User: The target is SseB protein N-terminal domain-containing protein, from Cellulomonadaceae.

Target sequence: MSTDQPTGDGLEGIEIPDDLSSLTGSADPSLAVIVTQIAGAQPLAAACSIAEISADAVPTEVGAVAVLADTKGDAPQKAVSALSQLVRGVPFVLVVKSGEQLTAFRWQDGAVEEELAPGLVLGGAPEVLEDLLVGDGDLSEIDGVVASGSVSRWKAMRQLTAAARKARKK

Starting minibinder: DHAAFFAFFNGNGLSPEQEEVVDYFLDRFLDIFDKYDDDDEKKEKLKEFFIKNRDAFKELFKDNPDAYEGFKAFLYFMFGLELN

Here is the predicted structure of the unmutated complex.
């Protein structure tokens, strides 16, 4: 550690590791998914694009799932926070896999609501999600996946705004 | 389906008068978006529209906190704007 650490920040002379996972003793997450009730991979990918979340939106019979590209540190929590702030009033379940361990938290309106038992989440999961989390699922072999990066942020915003306008005409 | 997405635009707790204003803003948003080809220009024109009308937006949603929070999130993600 160099001697040029900032003075006056309250941590003078203490080197802070760049990788905080070594301090917690946990492995870096290998997978992070956001389980949603959004009907279809395209609208989920559009919402992710607007919120600047890099993810693969996977369609399922019970709602689309966002498989996050950035699983390190608190990136998954930041992603579900942003998504739940953009799409309000509905729950999102963040599932993070670290080593063999799964954690699951229900989020809404930018805040964590409760921790869920992973068995509860898996018991209600569509097969494709279960295969990704605990099975031998391969994201590249799933049909209908839409990458958030394949939709420009502004085009996604126009599409979702137009859909909202159309829905209000009912 | 899309009802949860952009809840502030889908009349969640809005009066008929408020819904008509939301429809106007959605139409205005789409018009600006379609008029300009450049993403930076779209952003600046939309940002100007919302800044010019920010007090009207605050008044529109003052009695509908869920809609107001959705509107604030929309402006934050779209423009980096924070409203009180």
């Amino acid at each position: 550690m160099s001697t040029d650490q900032p003075t006056g920040d309250g941590l003078e002379g203490i080197e802070i590791p760049d990788d905080l996972s070594s301090l917690t003793g946990s492995a870096d997450p290998s997978l992070a998914v956001i389980v949603t009730q959004i009907a279809g991979a395209q609208p989920l990918a559009a919402a992710c694009s607007i919120a600047e979340i890099s993810a693969d939106a996977v369609p399922t019979e019970v709602g689309a799932v966002a498989v996050l590209a950035d699983t390190k540190g608190d990136a998954p929590q930041k992603a579900v926070s942003a998504l739940s702030q953009l799409v309000r009033g509905v729950p999102f379940v963040l599932v993070v896999k670290s080593g063999e361990q799964l954690t699951a938290f229900r989020w809404q309106d930018g805040a964590v609501e409760e921790e869920l038992a992973p068995g509860l989440v898996l018991g209600g999961a569509p097969e494709v999600l279960e295969d990704l989390l605990v099975g031998d699922g391969d994201l590249s072999e799933i049909d209908g996946v839409v990458a958030s990066g394949s939709v420009s942020r502004w085009k996604a915003m126009r599409q979702l705004t137009a859909a909202a306008r159309k829905a209000r005409k009912k | 389906d899309h009802a949860a997405f952009f809840a502030f635009f889908n009349g969640n707790g809005l009066s008929p008068e408020q819904e008509e204003v939301v429809d106007y803003f959605l139409d205005r948003f789409l018009d600006i978006f379609d008029k300009y080809d450049d993403d930076d220009e779209k952003k600046e024109k939309l940002k100007e529209f919302f800044i010019k009308n920010r007090d009207a937006f605050k008044e529109l949603f003052k009695d509908n906190p869920d809609a107001y929070e959705g509107f604030k999130a929309f402006l934050y993600f779209m423009f980096g704007l924070e409203l009180n």

Model: All structures and binding outcomes here are computed, and none is measured.

User: What does changing the binder's E to S at position 19 do?

Model: The calculation has no real preference, so the starting design remains the incumbent. Serine trades a salt bridge to target R168 for a hydrogen bond and keeps the backbone hydrogen bond, suggesting the charge is dispensable.

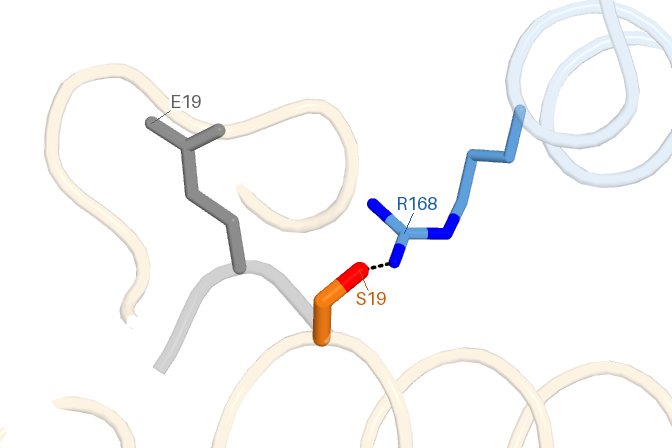
E to S at 19 beside target R168, with the old side chain gray, the new one orange and the target blue. Each close-up shows one of several predicted models, with close polar atoms joined by dashes; only those that persist from model to model count as bonds in the text.

User: What about F to R at position 5, F to Y at 9, L to M at 26 and F to D at 77?

Model: This mutant is strongly disfavored and cannot be placed reliably. Binder F5 and F77 both cover target L86 and its nonpolar neighbors, so charges there may be costly, though no change is isolated.

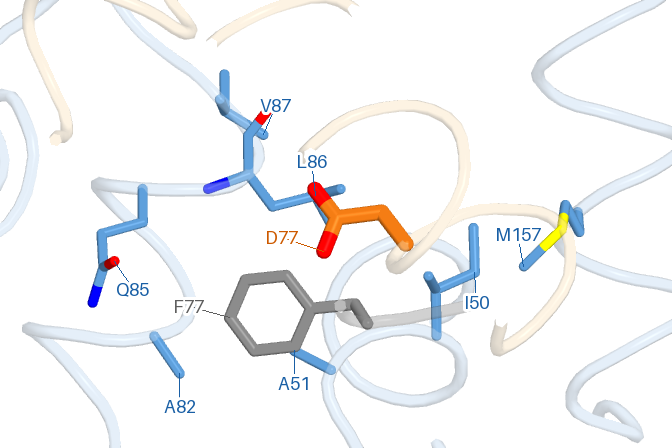
F to D at 77, overlaid on the earlier pose, with target I50, A82, L86 and M157.

User: And A to F at position 4?

Model: The calculation favors it, making it the incumbent. The loop alanine only grazes target V87 and R88, whereas the ring lies against R88. That added surface plausibly outweighs the contacts lost by binder F5 and F29.

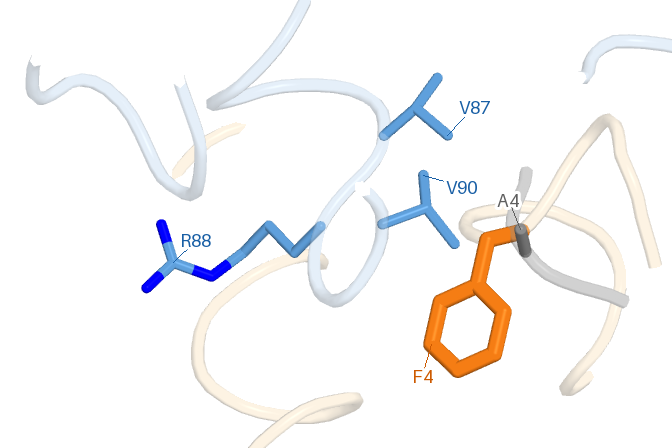
A to F at 4, with target V87, R88 and V90.

User: How does D to P at position 39 fare?

Model: It is heavily disfavored. The aspartate rests against target W154, and the mutant has no dependable placement. Proline may distort the binder's third helix, but the contacts cannot settle that.

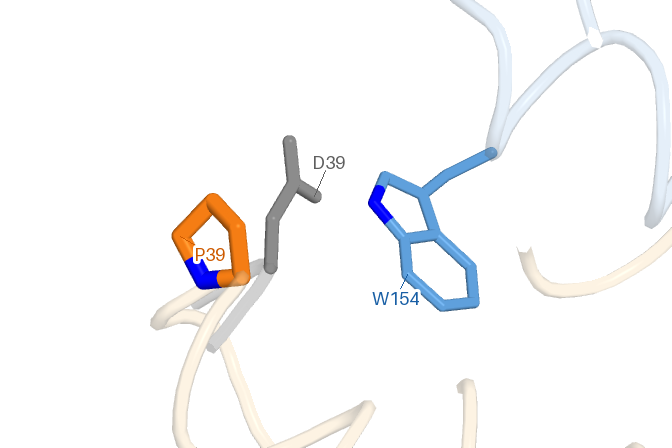
D to P at 39, overlaid on the earlier pose, with target W154.

User: What about G to D at position 70?

Model: The calculation strongly disfavors it and finds no convincing complex. This glycine in the fourth helix just brushes target Q85 and R88. Despite the nearby arginine, a carboxylate may be too crowded or too buried there.

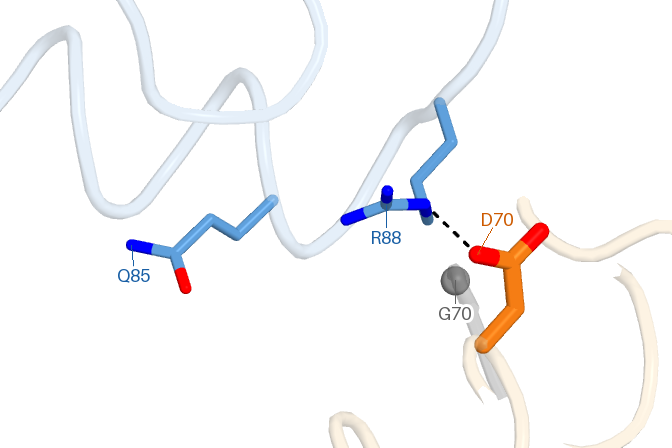
G to D at 70, with target Q85 and R88.

User: And L to F at position 26 with F to E at 33?

Model: The pair is strongly disfavored, leaving the binding mode uncertain. On the second helix, L26 meets target A164 and R165, while F33 meets M157 and R158. Added bulk at 26 or lost nonpolar cover at 33 could be responsible.

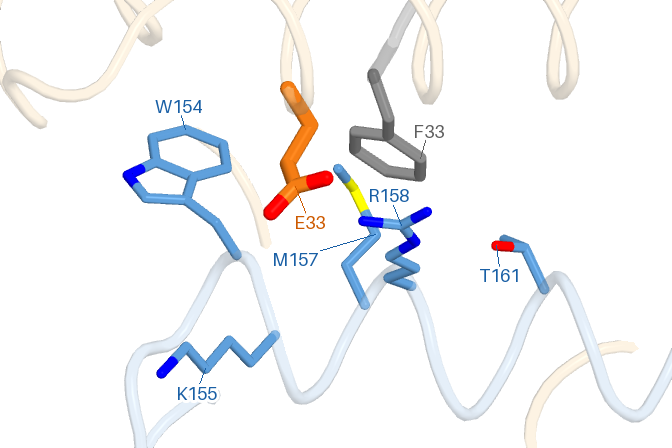
F to E at 33, with target W154, M157 and R158.

User: What about D to G at position 27 and M to F at 78?

Model: These are disfavored, with no trustworthy placement. Glycine removes a salt bridge to target R165. A rigid ring may also fit poorly where flexible methionine nestles among target I50, R153, W154 and M157.

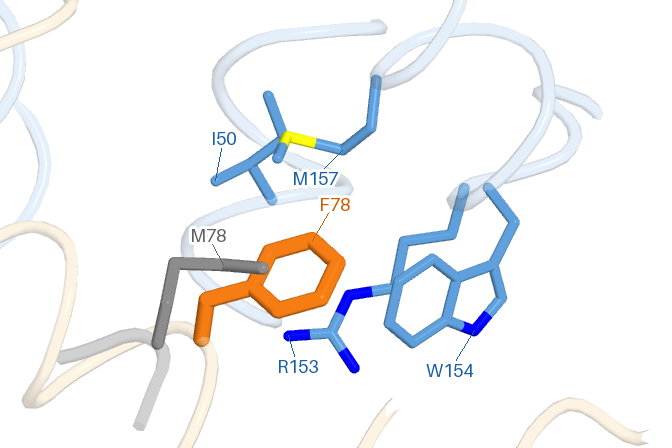
M to F at 78, with target I50, R153, W154 and M157.

User: Does L to I at position 30 matter?

Model: Yes, the calculation disfavors it. Isoleucine still touches target R158, T161 and A162 but loses R165. Branching nearer the backbone may suit this spot less well, despite a new salt bridge from binder D66 to target R88.

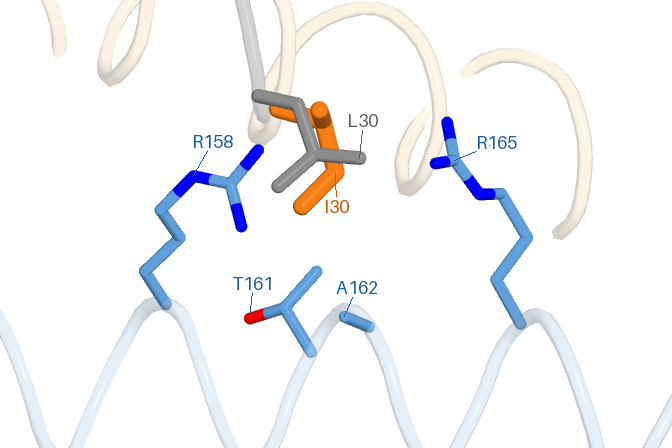
L to I at 30, with target R158, T161, A162 and R165.

User: How about A to G at position 3, V to I at 22, F to I at 29 and G to S at 70?

Model: Strongly favored by the calculation, this mutant becomes the incumbent. G3 gains a backbone-to-backbone hydrogen bond with target R88. S70, formerly in faint contact, now leans on R88 and hydrogen bonds to the backbone of target L86. The isoleucines preserve contacts with target R168 and T161, respectively. The new bonds are a plausible explanation, but the credit belongs to the set.

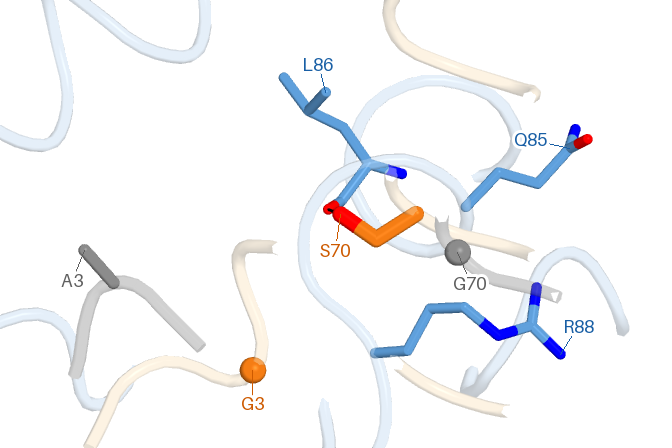
G to S at 70 and A to G at 3, with target Q85, L86 and R88.

User: What does E to S at position 19 do in this background?

Model: The calculation is again indifferent, and the glutamate stays. Serine swaps packing against target R168 for a hydrogen bond, while the backbone bond persists.

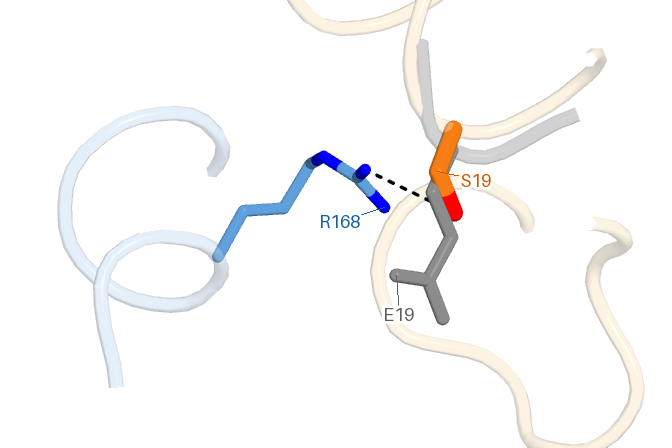
E to S at 19, with target R168.

User: And N to W at position 10 with I to D at 22?

Model: That combination is disfavored. Like the asparagine, W10 only skims target R168, while D22 adds a salt bridge to it. However, binder F4 loses target I50 and L86, and F6 loses T161, which may cost more than the bridge returns.

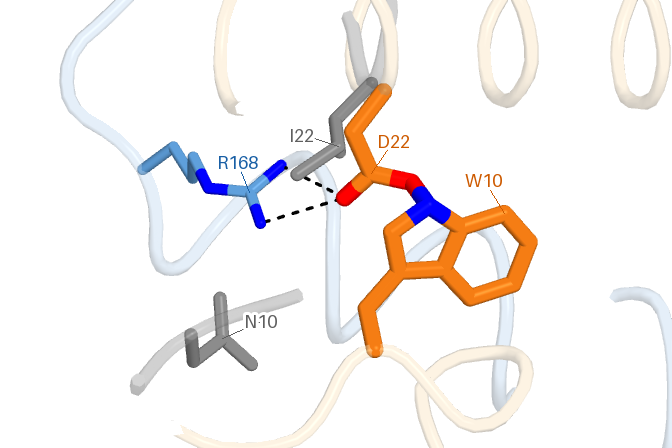
N to W at 10 and I to D at 22 near target R168, with the old binder overlaid on the new pose.

User: What about N to F at position 10 alone?

Model: The calculation disfavors it sharply. Asparagine lies loosely by target A164, A167 and R168, but the ring meets I38, P43 and L160 instead. Binder F4 loses I50, L86 and L160 as F5 moves onto the first two, suggesting that bulk shifts the first helix.

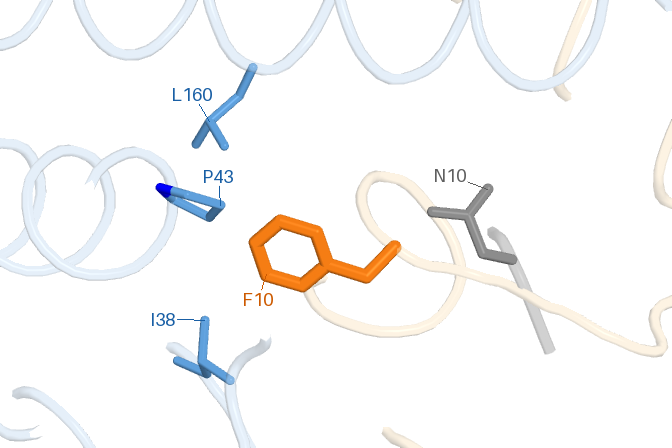
N to F at 10 with target I38, P43 and L160, the old binder overlaid on the new pose.

User: And D to Q at position 34?

Model: It is neither favored nor disfavored, so the incumbent stands. A salt bridge to target R158 dwindles to a faint touch, implying that this pairing contributes little.

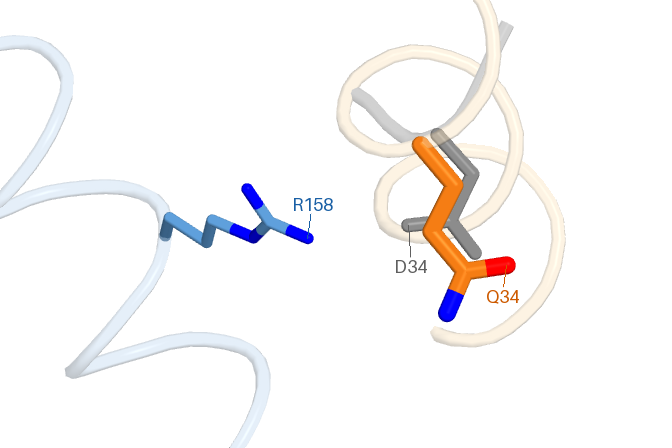
D to Q at 34, with target R158.

User: What about F to L at position 9 and N to A at 10?

Model: The calculation favors the pair, and both join the incumbent. A10 settles against target A164, which the asparagine only brushes. L9 makes little contact, and the backbone hydrogen bond to target R168 passes from position 9 to binder G11. Smaller side chains may seat the helix better, though their effects are not separated.

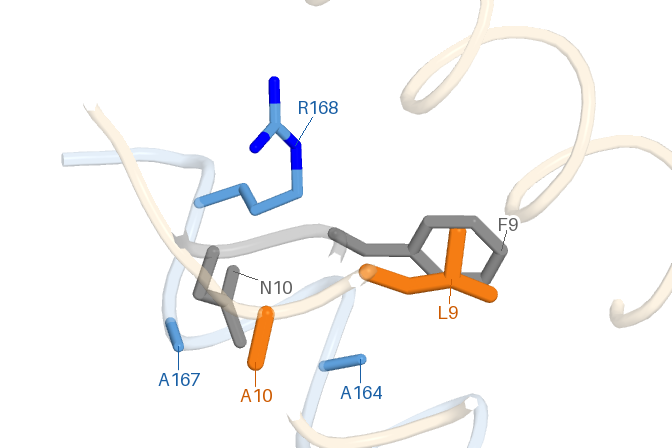
N to A at 10 and F to L at 9, with target A164, A167 and R168.

User: How does D to E at position 39 compare?

Model: It comes out about even and is not kept. Glutamate largely gives up contact with target W154, so the earlier proline penalty probably reflects backbone effects more than that lost contact.

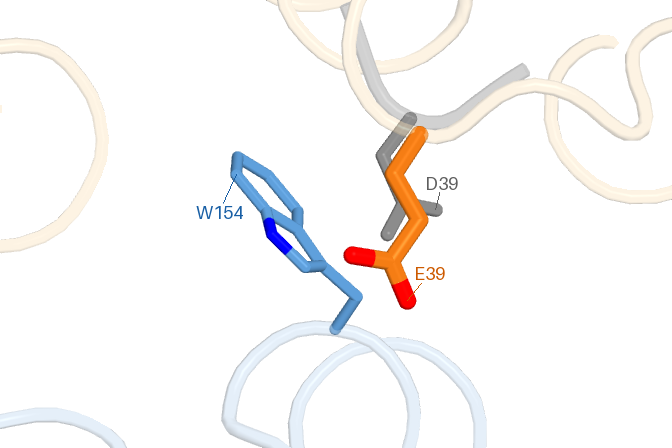
D to E at 39, with target W154.

User: And F to M at position 6 with A to L at 10?

Model: Together they are strongly disfavored. M6 keeps target L160 but exchanges T161 for A164, while L10 moves from A164 to R168. Binder G3 also loses its backbone bond to target R88. This fits crowding at 10, although losing the ring at 6 could contribute.

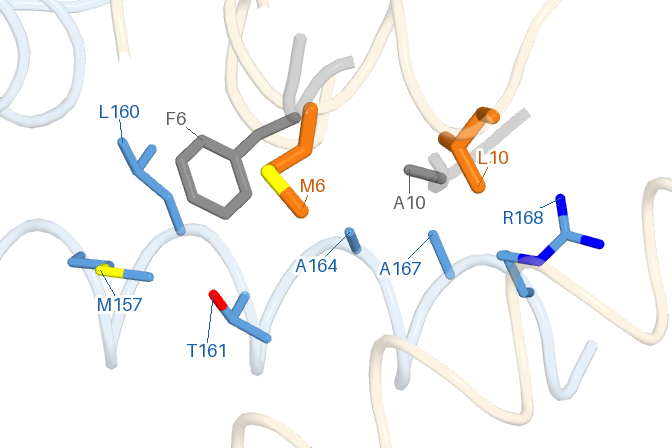
F to M at 6 and A to L at 10, with target L160, T161, A164 and R168.

User: What about F to E at position 6, I to T at 29, F to H at 33 and D to M at 39?

Model: The calculation strongly disfavors this mutant and cannot position it reliably. Positions 6, 29 and 33 turn more polar where they cover target L160, T161, W154 and M157, a likely cost. Position 39 also borders W154, and its share is unknown.

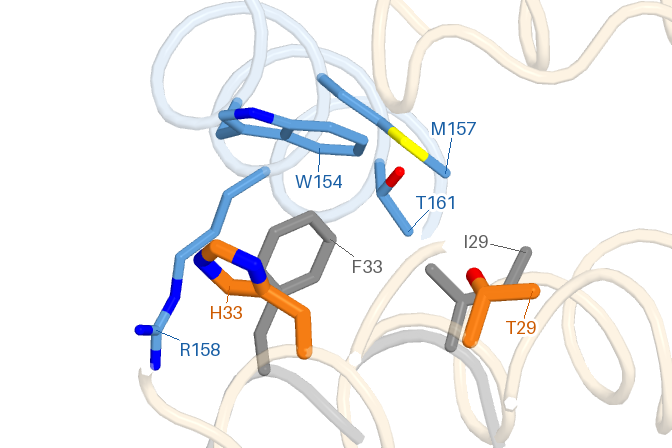
F to H at 33 and I to T at 29, overlaid on the earlier pose, with target W154, M157, R158 and T161.

User: And I to R at position 22, F to M at 50, S to N at 70 and F to L at 79?

Model: These are heavily disfavored, with no credible binding mode. R22 would put a positive charge beside target R168, and N70 may disrupt serine's bond to target L86. The rings at 50 and 79, which meet target M157 and W154, disappear too. Any of these could matter.

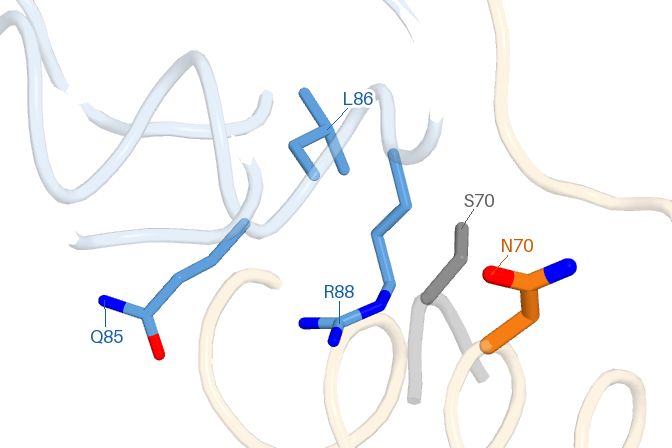
S to N at 70, with target Q85, L86 and R88.

User: Which design is best overall?

Model: The incumbent carrying G3, F4, L9, A10, I22, I29 and S70 is strongly favored over the start, with a confidently predicted interface.

Its sequence: DHGFFFAFLAGNGLSPEQEEVIDYFLDRILDIFDKYDDDDEKKEKLKEFFIKNRDAFKELFKDNPDAYESFKAFLYFMFGLELN

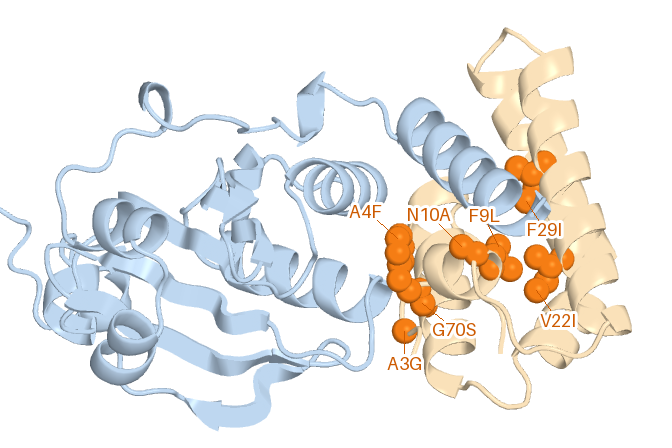
The final complex, with the target pale blue, the binder pale orange and side chains that differ from the start as orange spheres.

User: What does this target want from a binder?

Model: The predictions favor broad nonpolar cover. Binder F4, F74, F77 and M78 cover the target patch around I50, L86 and M157. F6, L26, I29, L30 and F33 follow the target helix from W154 to R165, with F79 also on W154. Single changes support a ring at 4 and leucine over isoleucine at 30; evidence for the rest comes from contacts or grouped changes.

The favored design also has small residues at tight spots: G3 and S70 bond to the target backbone at R88 and L86, and A10 fits against A164. Binder D23 and D27 pair with target R165, and D23 with R168 too, while the charges at 19 and 34 appear optional.

The predictions argue against bulk at 10, proline at 39, aspartate at 70 and, less certainly, polar replacements in the nonpolar face.